The target is a DUF1801 domain-containing protein.

Target sequence: MTRAKGPVTVPVDTNVDDFLATVPDARRRADAQRLRVVLAEVSGEPPVMWGPNIVGFGSHRGPTGDFFLVGFSPRKQNLVLYLAGGYAERHAETLARLGPHRTAKACLYLTRLDAVDEGVLRELVDASVRERRGTDRA

Starting minibinder: DEEEEEVSLDELAELFQRIKRAEELDEELAREFMRKLRRFLRRYGISLDAVLNPRNNRAFQQAIGEHDEIIALYFLVDDFLDYYRRRRQ

Predicted complex (target, then binder):
């Protein structure tokens, strides 16, 4: 087995590049590319494909094996971010500053990235990364 | 059976909160969590083994692409197992 996946010396996963290139709507494709940058910067992890349509970042190695810390998927009608379960209740005040969105247990739905405050989005992603790593689970 | 259709992600999350609020690890409540988890997963055709090996299980990989609820479930299960392991030492 080669060195652990995720070091900056590993080439960027070309499956992610190929996947994002397939997003037909130019605006959503640009938003997805921006989310790729934002999540990589906040998590400190490279993007990796999960399933047919999810870009995940990082890895939690617990009793259940590996899974991503945070991720996103460009969808036909929106962008989905995958954040720590329960994030909406724990971070309700932060969400109130974000801009237009819909929430679910572990999903944050955005129509356009330019309609939300990216700084606030980064706060939410950071909180989820920390919670998934087990440093801030309250 | 009728009870299998009643297990929701909300019910599992609430059960885990009850487990966390107990002063001592309640093994019977933890077993109930596992039973309900298996019932939830059966609705999606996913075994517990799939959730315990998400990177390499093709059925799990397909499910997360189709059902956002499975990702939320995974995070809940990961939290539960981490909690359970720490309390048992």
């Amino acid at each position: 087995m080669t060195r652990a996946k995720g070091p900056v010396t590993v080439p960027v996963d070309t499956n992610v590049d190929d996947f994002l290139a397939t997003v037909p709507d130019a605006r959503r494709r640009a938003d997805a590319q921006r989310l790729r940058v934002v999540l990589a910067e906040v998590s400190g992890e490279p993007p990796v494909m999960w399933g047919p349509n999810i870009v995940g970042f990082g890895s939690h190695r617990g009793p259940t094996g590996d899974f991503f810390l945070v991720g996103f998927s460009p969808r036909k009608q929106n962008l989905v971010l995958y954040l720590a379960g329960g994030y909406a209740e724990r971070h309700a005040e932060t969400l109130a500053r974000l801009g237009p969105h819909r929430t679910a247990k572990a999903c944050l739905y955005l129509t356009r990235l330019d309609a939300v405050d990216e700084g606030v989005l980064r706060e939410l992603v950071d909180a989820s990364v920390r919670e998934r790593r087990g440093t801030d689970r309250a | 059976d009728e009870e299998e259709e009643e297990v929701s992600l909300d019910e599992l999350a609430e059960l885990f909160q009850r487990i966390k609020r107990a002063e001592e690890l309640d093994e019977e409540l933890a077993r109930e969590f596992m039973r309900k988890l298996r019932r939830f997963l059966r609705r999606y055709g996913i075994s517990l083994d799939a959730v315990l090996n998400p990177r390499n299980n093709r059925a799990f990989q397909q499910a997360i692409g189709e059902h956002d609820e499975i990702i939320a479930l995974y995070f809940l299960v990961d939290d539960f197992l981490d909690y359970y392991r720490r309390r048992r030492q």

All structures and binding changes here are a model's predictions for each variant, not measurements.

Round 1 makes I64Y and F75Y in the binder. I64 rests against the target's W50 and I54, and F75 against its F67, F68, L83, A106 and R132. With both mutations in place, the binder is predicted to fall far short of the starting design, our initial reference. No reliable pose emerges. Tyrosine may be too large or polar for one of these mostly hydrophobic sites.

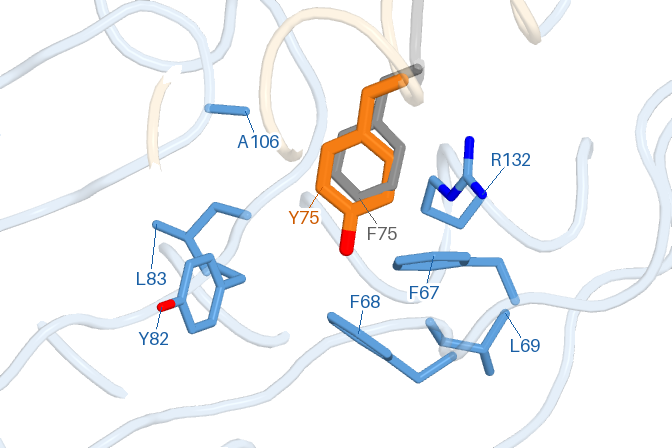
F75Y, with the old side chain gray, the new one orange, and target residues including F67, F68 and R132 blue. The close-ups each come from a single predicted structure, whose polar contacts are dashed; the text goes by what most predictions agree on, which may be fewer bonds.

Round 2 tries A13E and L81F. A13 has no steady contact, while L81 touches target P63. Predicted affinity increases, and this becomes the reference. E13 forms a salt bridge with target K105, and F81 covers target P63 and T64. Either the charge pairing or the broader packing could account for the gain.

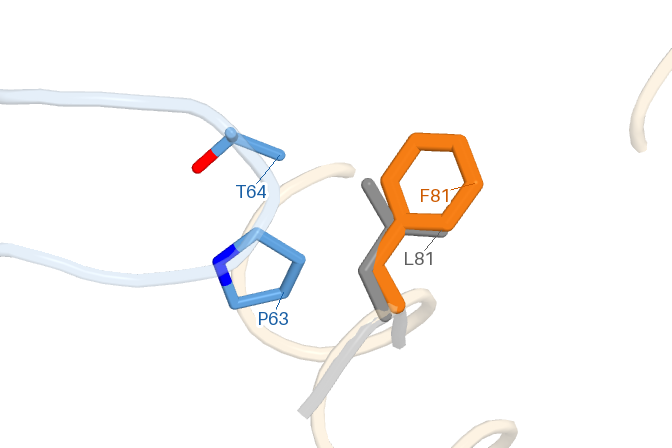
L81F beside target P63 and T64.

Round 3 combines F60L and D78G. F60 lies against target F67, while D78 hydrogen-bonds to target T64 and pairs with R132. Modelled recognition of the target is far poorer. The binder shifts, L60 has no steady partner, and G78 only grazes target F67. Losing aromatic packing and a salt bridge probably hurts, and glycine may also loosen the helix.

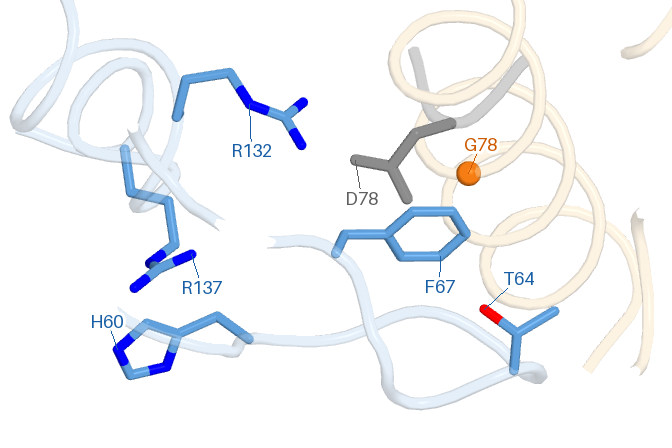
D78G with target H60, T64, F67 and R132.

Round 4 makes Y74Q and F75L in helix 5. Both original rings touch target F67, with Y74 also bonding to target T64 and F75 reaching A84, A106 and R132. The predicted complex is much looser than with the reference. The model cannot place the binder confidently, so a need for these rings is only an inference.

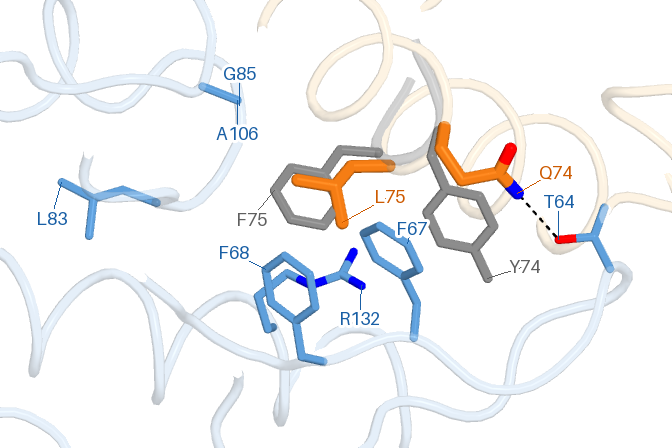
Y74Q and F75L among target T64, F67, F68 and R132.

Round 5 introduces F81N and D82Y. F81 sits against target P63 and T64, and D82 pairs with target R137. If these mutations were made, binding would be expected to improve, so both carry forward. N81 keeps the P63 contact and hydrogen-bonds to T64, while binder Y82 leans on R137. A polar amide may suit the threonine, though its contribution is not isolated.

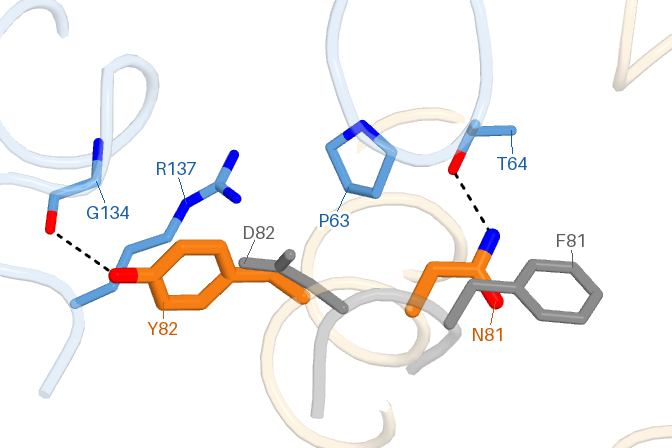
F81N and D82Y near target P63, T64 and R137.

Round 6 tests Q61W and A72E. Q61 hydrogen-bonds to the backbone of target G51, and A72 brushes target K105 and A106. The computed verdict is strongly destabilizing for binding. W61 finds target W50 and F67, and E72 bonds to the K105 backbone, but the pose moves and binder L9 and D10 lose contacts with K105. The larger side chains seem to gain contacts at the expense of the existing fit.

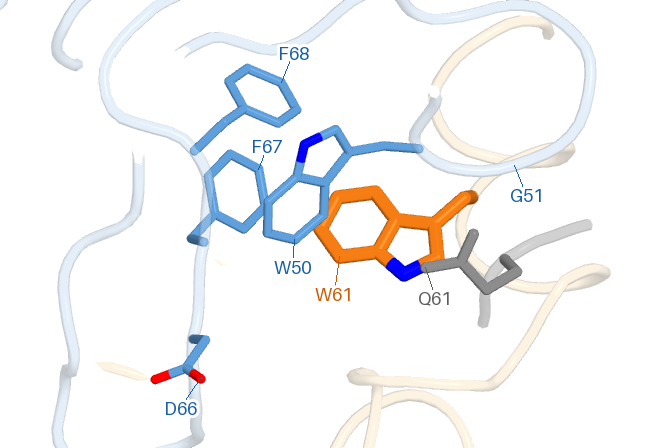
Q61W with target W50, G51 and F67.

Round 7 makes V77R and Y82V. V77 skims target T64, and binder Y82 rests on target R137. With this pair in place, the binder is predicted to underperform the reference by a wide margin. R77 scarcely reaches target D66, V82 has no steady contact, and binder Y74 loses some packing and a hydrogen bond. The new side chains apparently offer little in return.

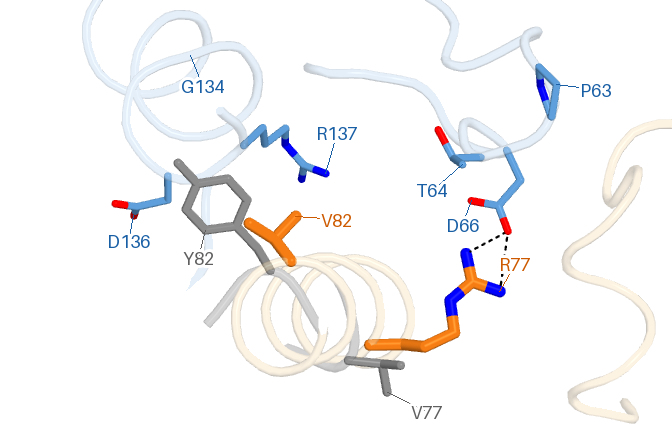
V77R and Y82V near target T64, D66 and R137.

Round 8 pairs R55E with G65W. R55 lies against target W50, and the backbone of binder G65 bonds to target N53. Computed affinity drops sharply. In a shifted pose, W65 spreads across target residues including W50, I54 and F67, while E55 only brushes the target's K5 and G6. Binder P54 and F60 both leave F67, suggesting that the tryptophan fits only by displacing the binder.

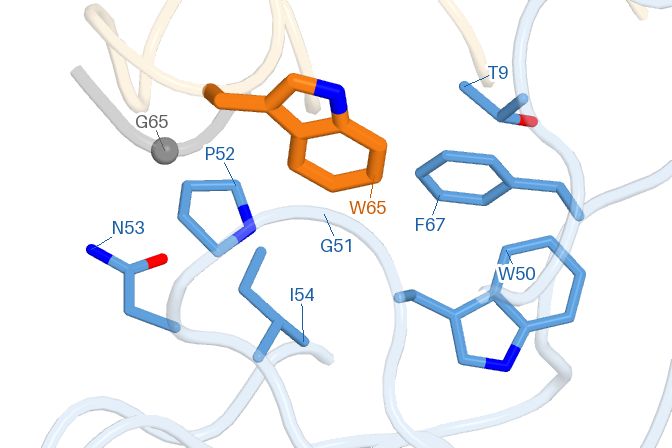
G65W among target W50, N53, I54 and F67.

Round 9 tries V51D and D79Y, at positions that lightly touch target T64 and R137, respectively. Predicted recognition is far poorer, with no trustworthy pose. Such faint original contacts do not explain so large a loss.

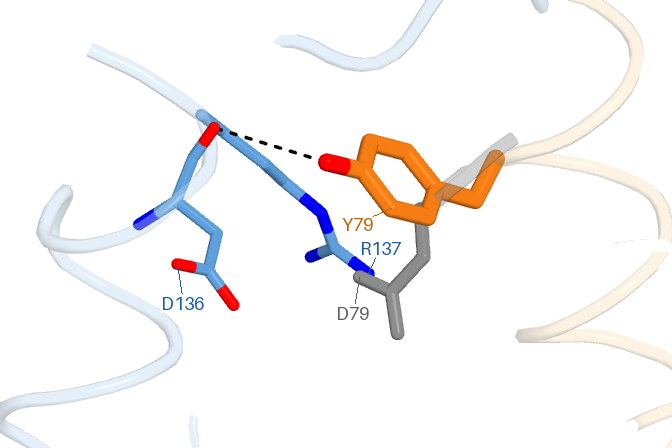
D79Y beside target D136 and R137.

Round 10 makes L52K and P54A. L52 grazes the target's T64 and G65, and the loop residue P54 contacts its G65 and F67. The complex is predicted to be tighter, making this the new reference. K52 stays peripheral and A54 retains only the F67 contact. The contacts do not explain the gain, although removing proline might let the loop settle differently.

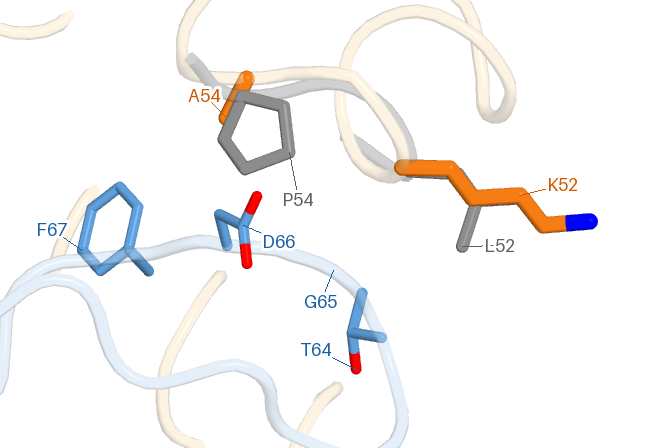
L52K and P54A along target T64, G65, D66 and F67.

Round 11 tests Y74H and N81F. Y74 contacts target T64 and F67 and bonds to the target's G65 backbone, while N81 touches target P63 and bonds to T64. If these mutations were made, the model expects binding would be compromised. H74 keeps the packing but bonds to T64 instead, and F81 retains only P63. The altered hydrogen bonding may be responsible, though F81 was acceptable in an earlier reference.

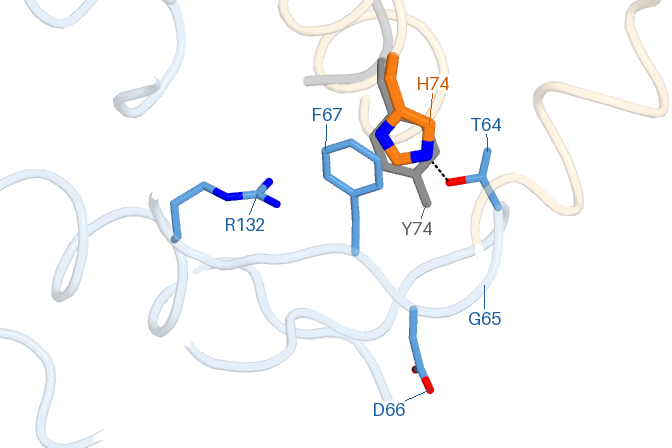
Y74H with target T64, G65 and F67.

Round 12 combines V51I and R55L. V51 skims target T64, while R55 rests on target W50 and bonds to the M49 backbone. The pair is predicted to be strongly destabilizing for binding. I51 remains marginal, and L55 contacts target W50 and D66. Leucine's side chain cannot replace arginine's hydrogen bond, which may explain part of the loss.

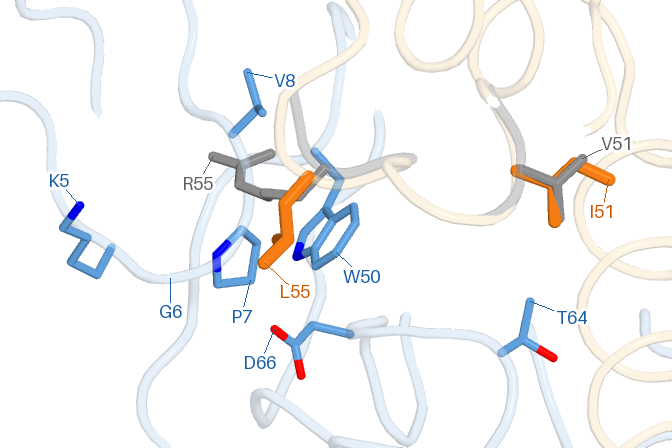
V51I and R55L near target W50, T64 and D66.

Round 13 makes A54V and Y74I. Both original residues touch target F67, and Y74 also engages target T64 and G65. With these mutations, the modelled binder trails the reference badly. V54 adds a backbone hydrogen bond to T64, but I74 keeps only F67, and binder R55, F60 and Q61 lose contacts. A branched side chain at 74 probably cannot match tyrosine's reach.

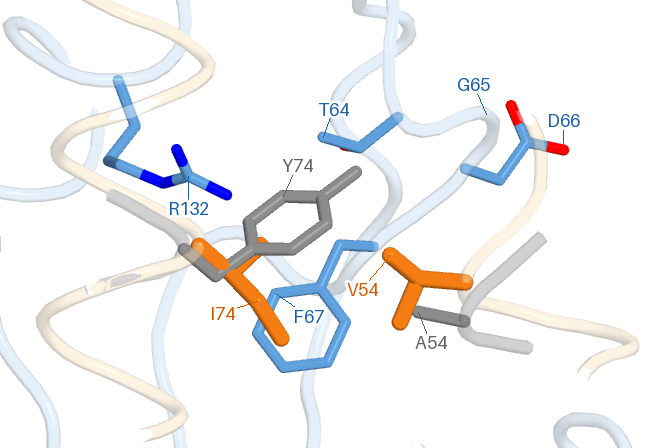
A54V and Y74I beside target T64, G65 and F67.

Round 14 introduces D68S and A72G. D68 forms a salt bridge with the target's R75, bonds to its Y82 and Y109, and touches its C107. A72 brushes target K105 and A106. Predicted affinity decreases greatly. The pose shifts, and G72 remains barely in contact. S68 still bonds to target R75 and Y82, suggesting that neutral hydrogen bonds cannot replace the charge, though glycine in the helix could also contribute.

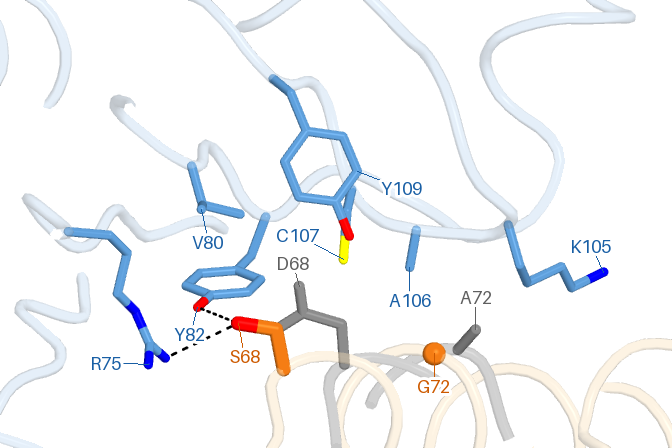
D68S and A72G with target R75, Y82, K105 and Y109.

Round 15 tries L9K and D68T. L9 lies against target K105, and D68 holds the polar network just described. Recognition is predicted to be far poorer. T68 touches target V80 and bonds to Y109 but loses R75. K9 hardly meets K105, and binder D10 and E13 lose their salt bridges to it. Both the missing carboxylate and repulsion between lysines are plausible causes.

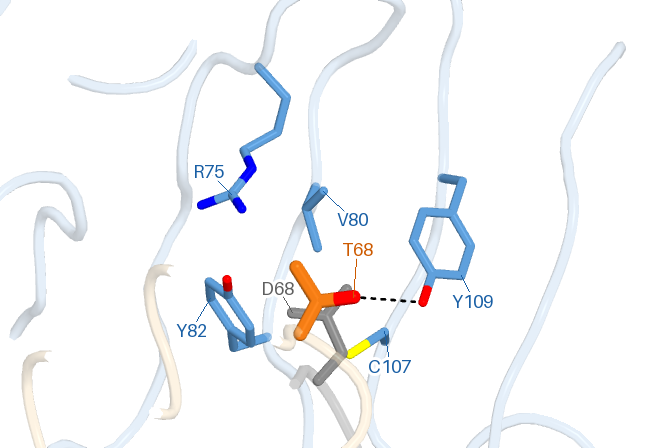
D68T among target R75, V80, Y82 and Y109.

Round 16 makes D78N and N81L. Both original residues touch target P63 and bond to T64, and D78 also pairs with target R132. The modelled complex is much looser than with the reference. N78 keeps a bond to T64 but loses the salt bridge, and L81 retains only P63. As in round 3, the charge at 78 seems to matter, although a second mutation again clouds the reading.

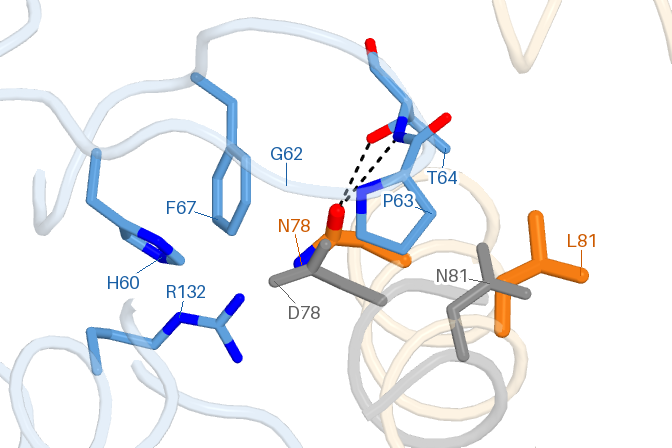
D78N and N81L near target P63, T64 and R132.

The best design is the one from round 10, predicted to bind far better than the start. It carries A13E, L52K, P54A, L81N and D82Y.

Final sequence: DEEEEEVSLDELEELFQRIKRAEELDEELAREFMRKLRRFLRRYGISLDAVKNARNNRAFQQAIGEHDEIIALYFLVDDFNYYYRRRRQ

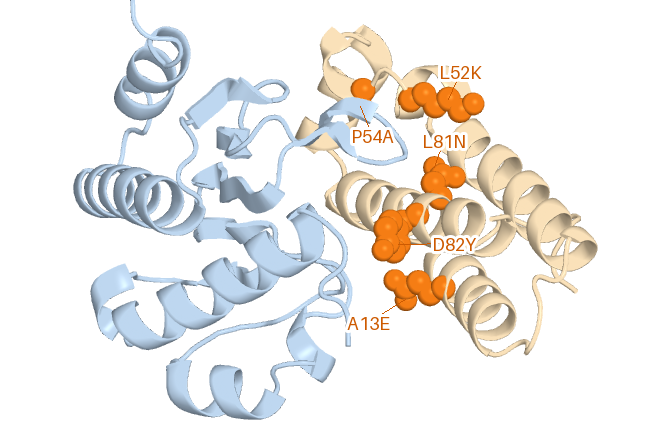
The whole final complex, with the target pale blue, the binder pale orange, and side chains that differ from the start as orange spheres.

The predictions favor a hydrophobic center with well-placed charges around it, though the paired mutations leave each position's share uncertain. Binder F60, I71, Y74 and F75 gather around target F67, while binder I64 meets target W50 and I54. Tyrosine is preferred at 74 and phenylalanine at 75, and a small alanine serves at 54.

Around that center, the model favors acids facing the target's basic residues: binder D68 for R75, D78 for R132, D79 for R137, and D10 and E13 for K105. It also favors hydrogen-bonding side chains at binder R55, Q61 and N81, which meet target M49, G51 and T64. The changes to avoid, on these predictions, are neutralizing binder positions 68 or 78, removing the central aromatic rings, adding bulk at 61, 64 or 65, and placing a positive charge beside target K105.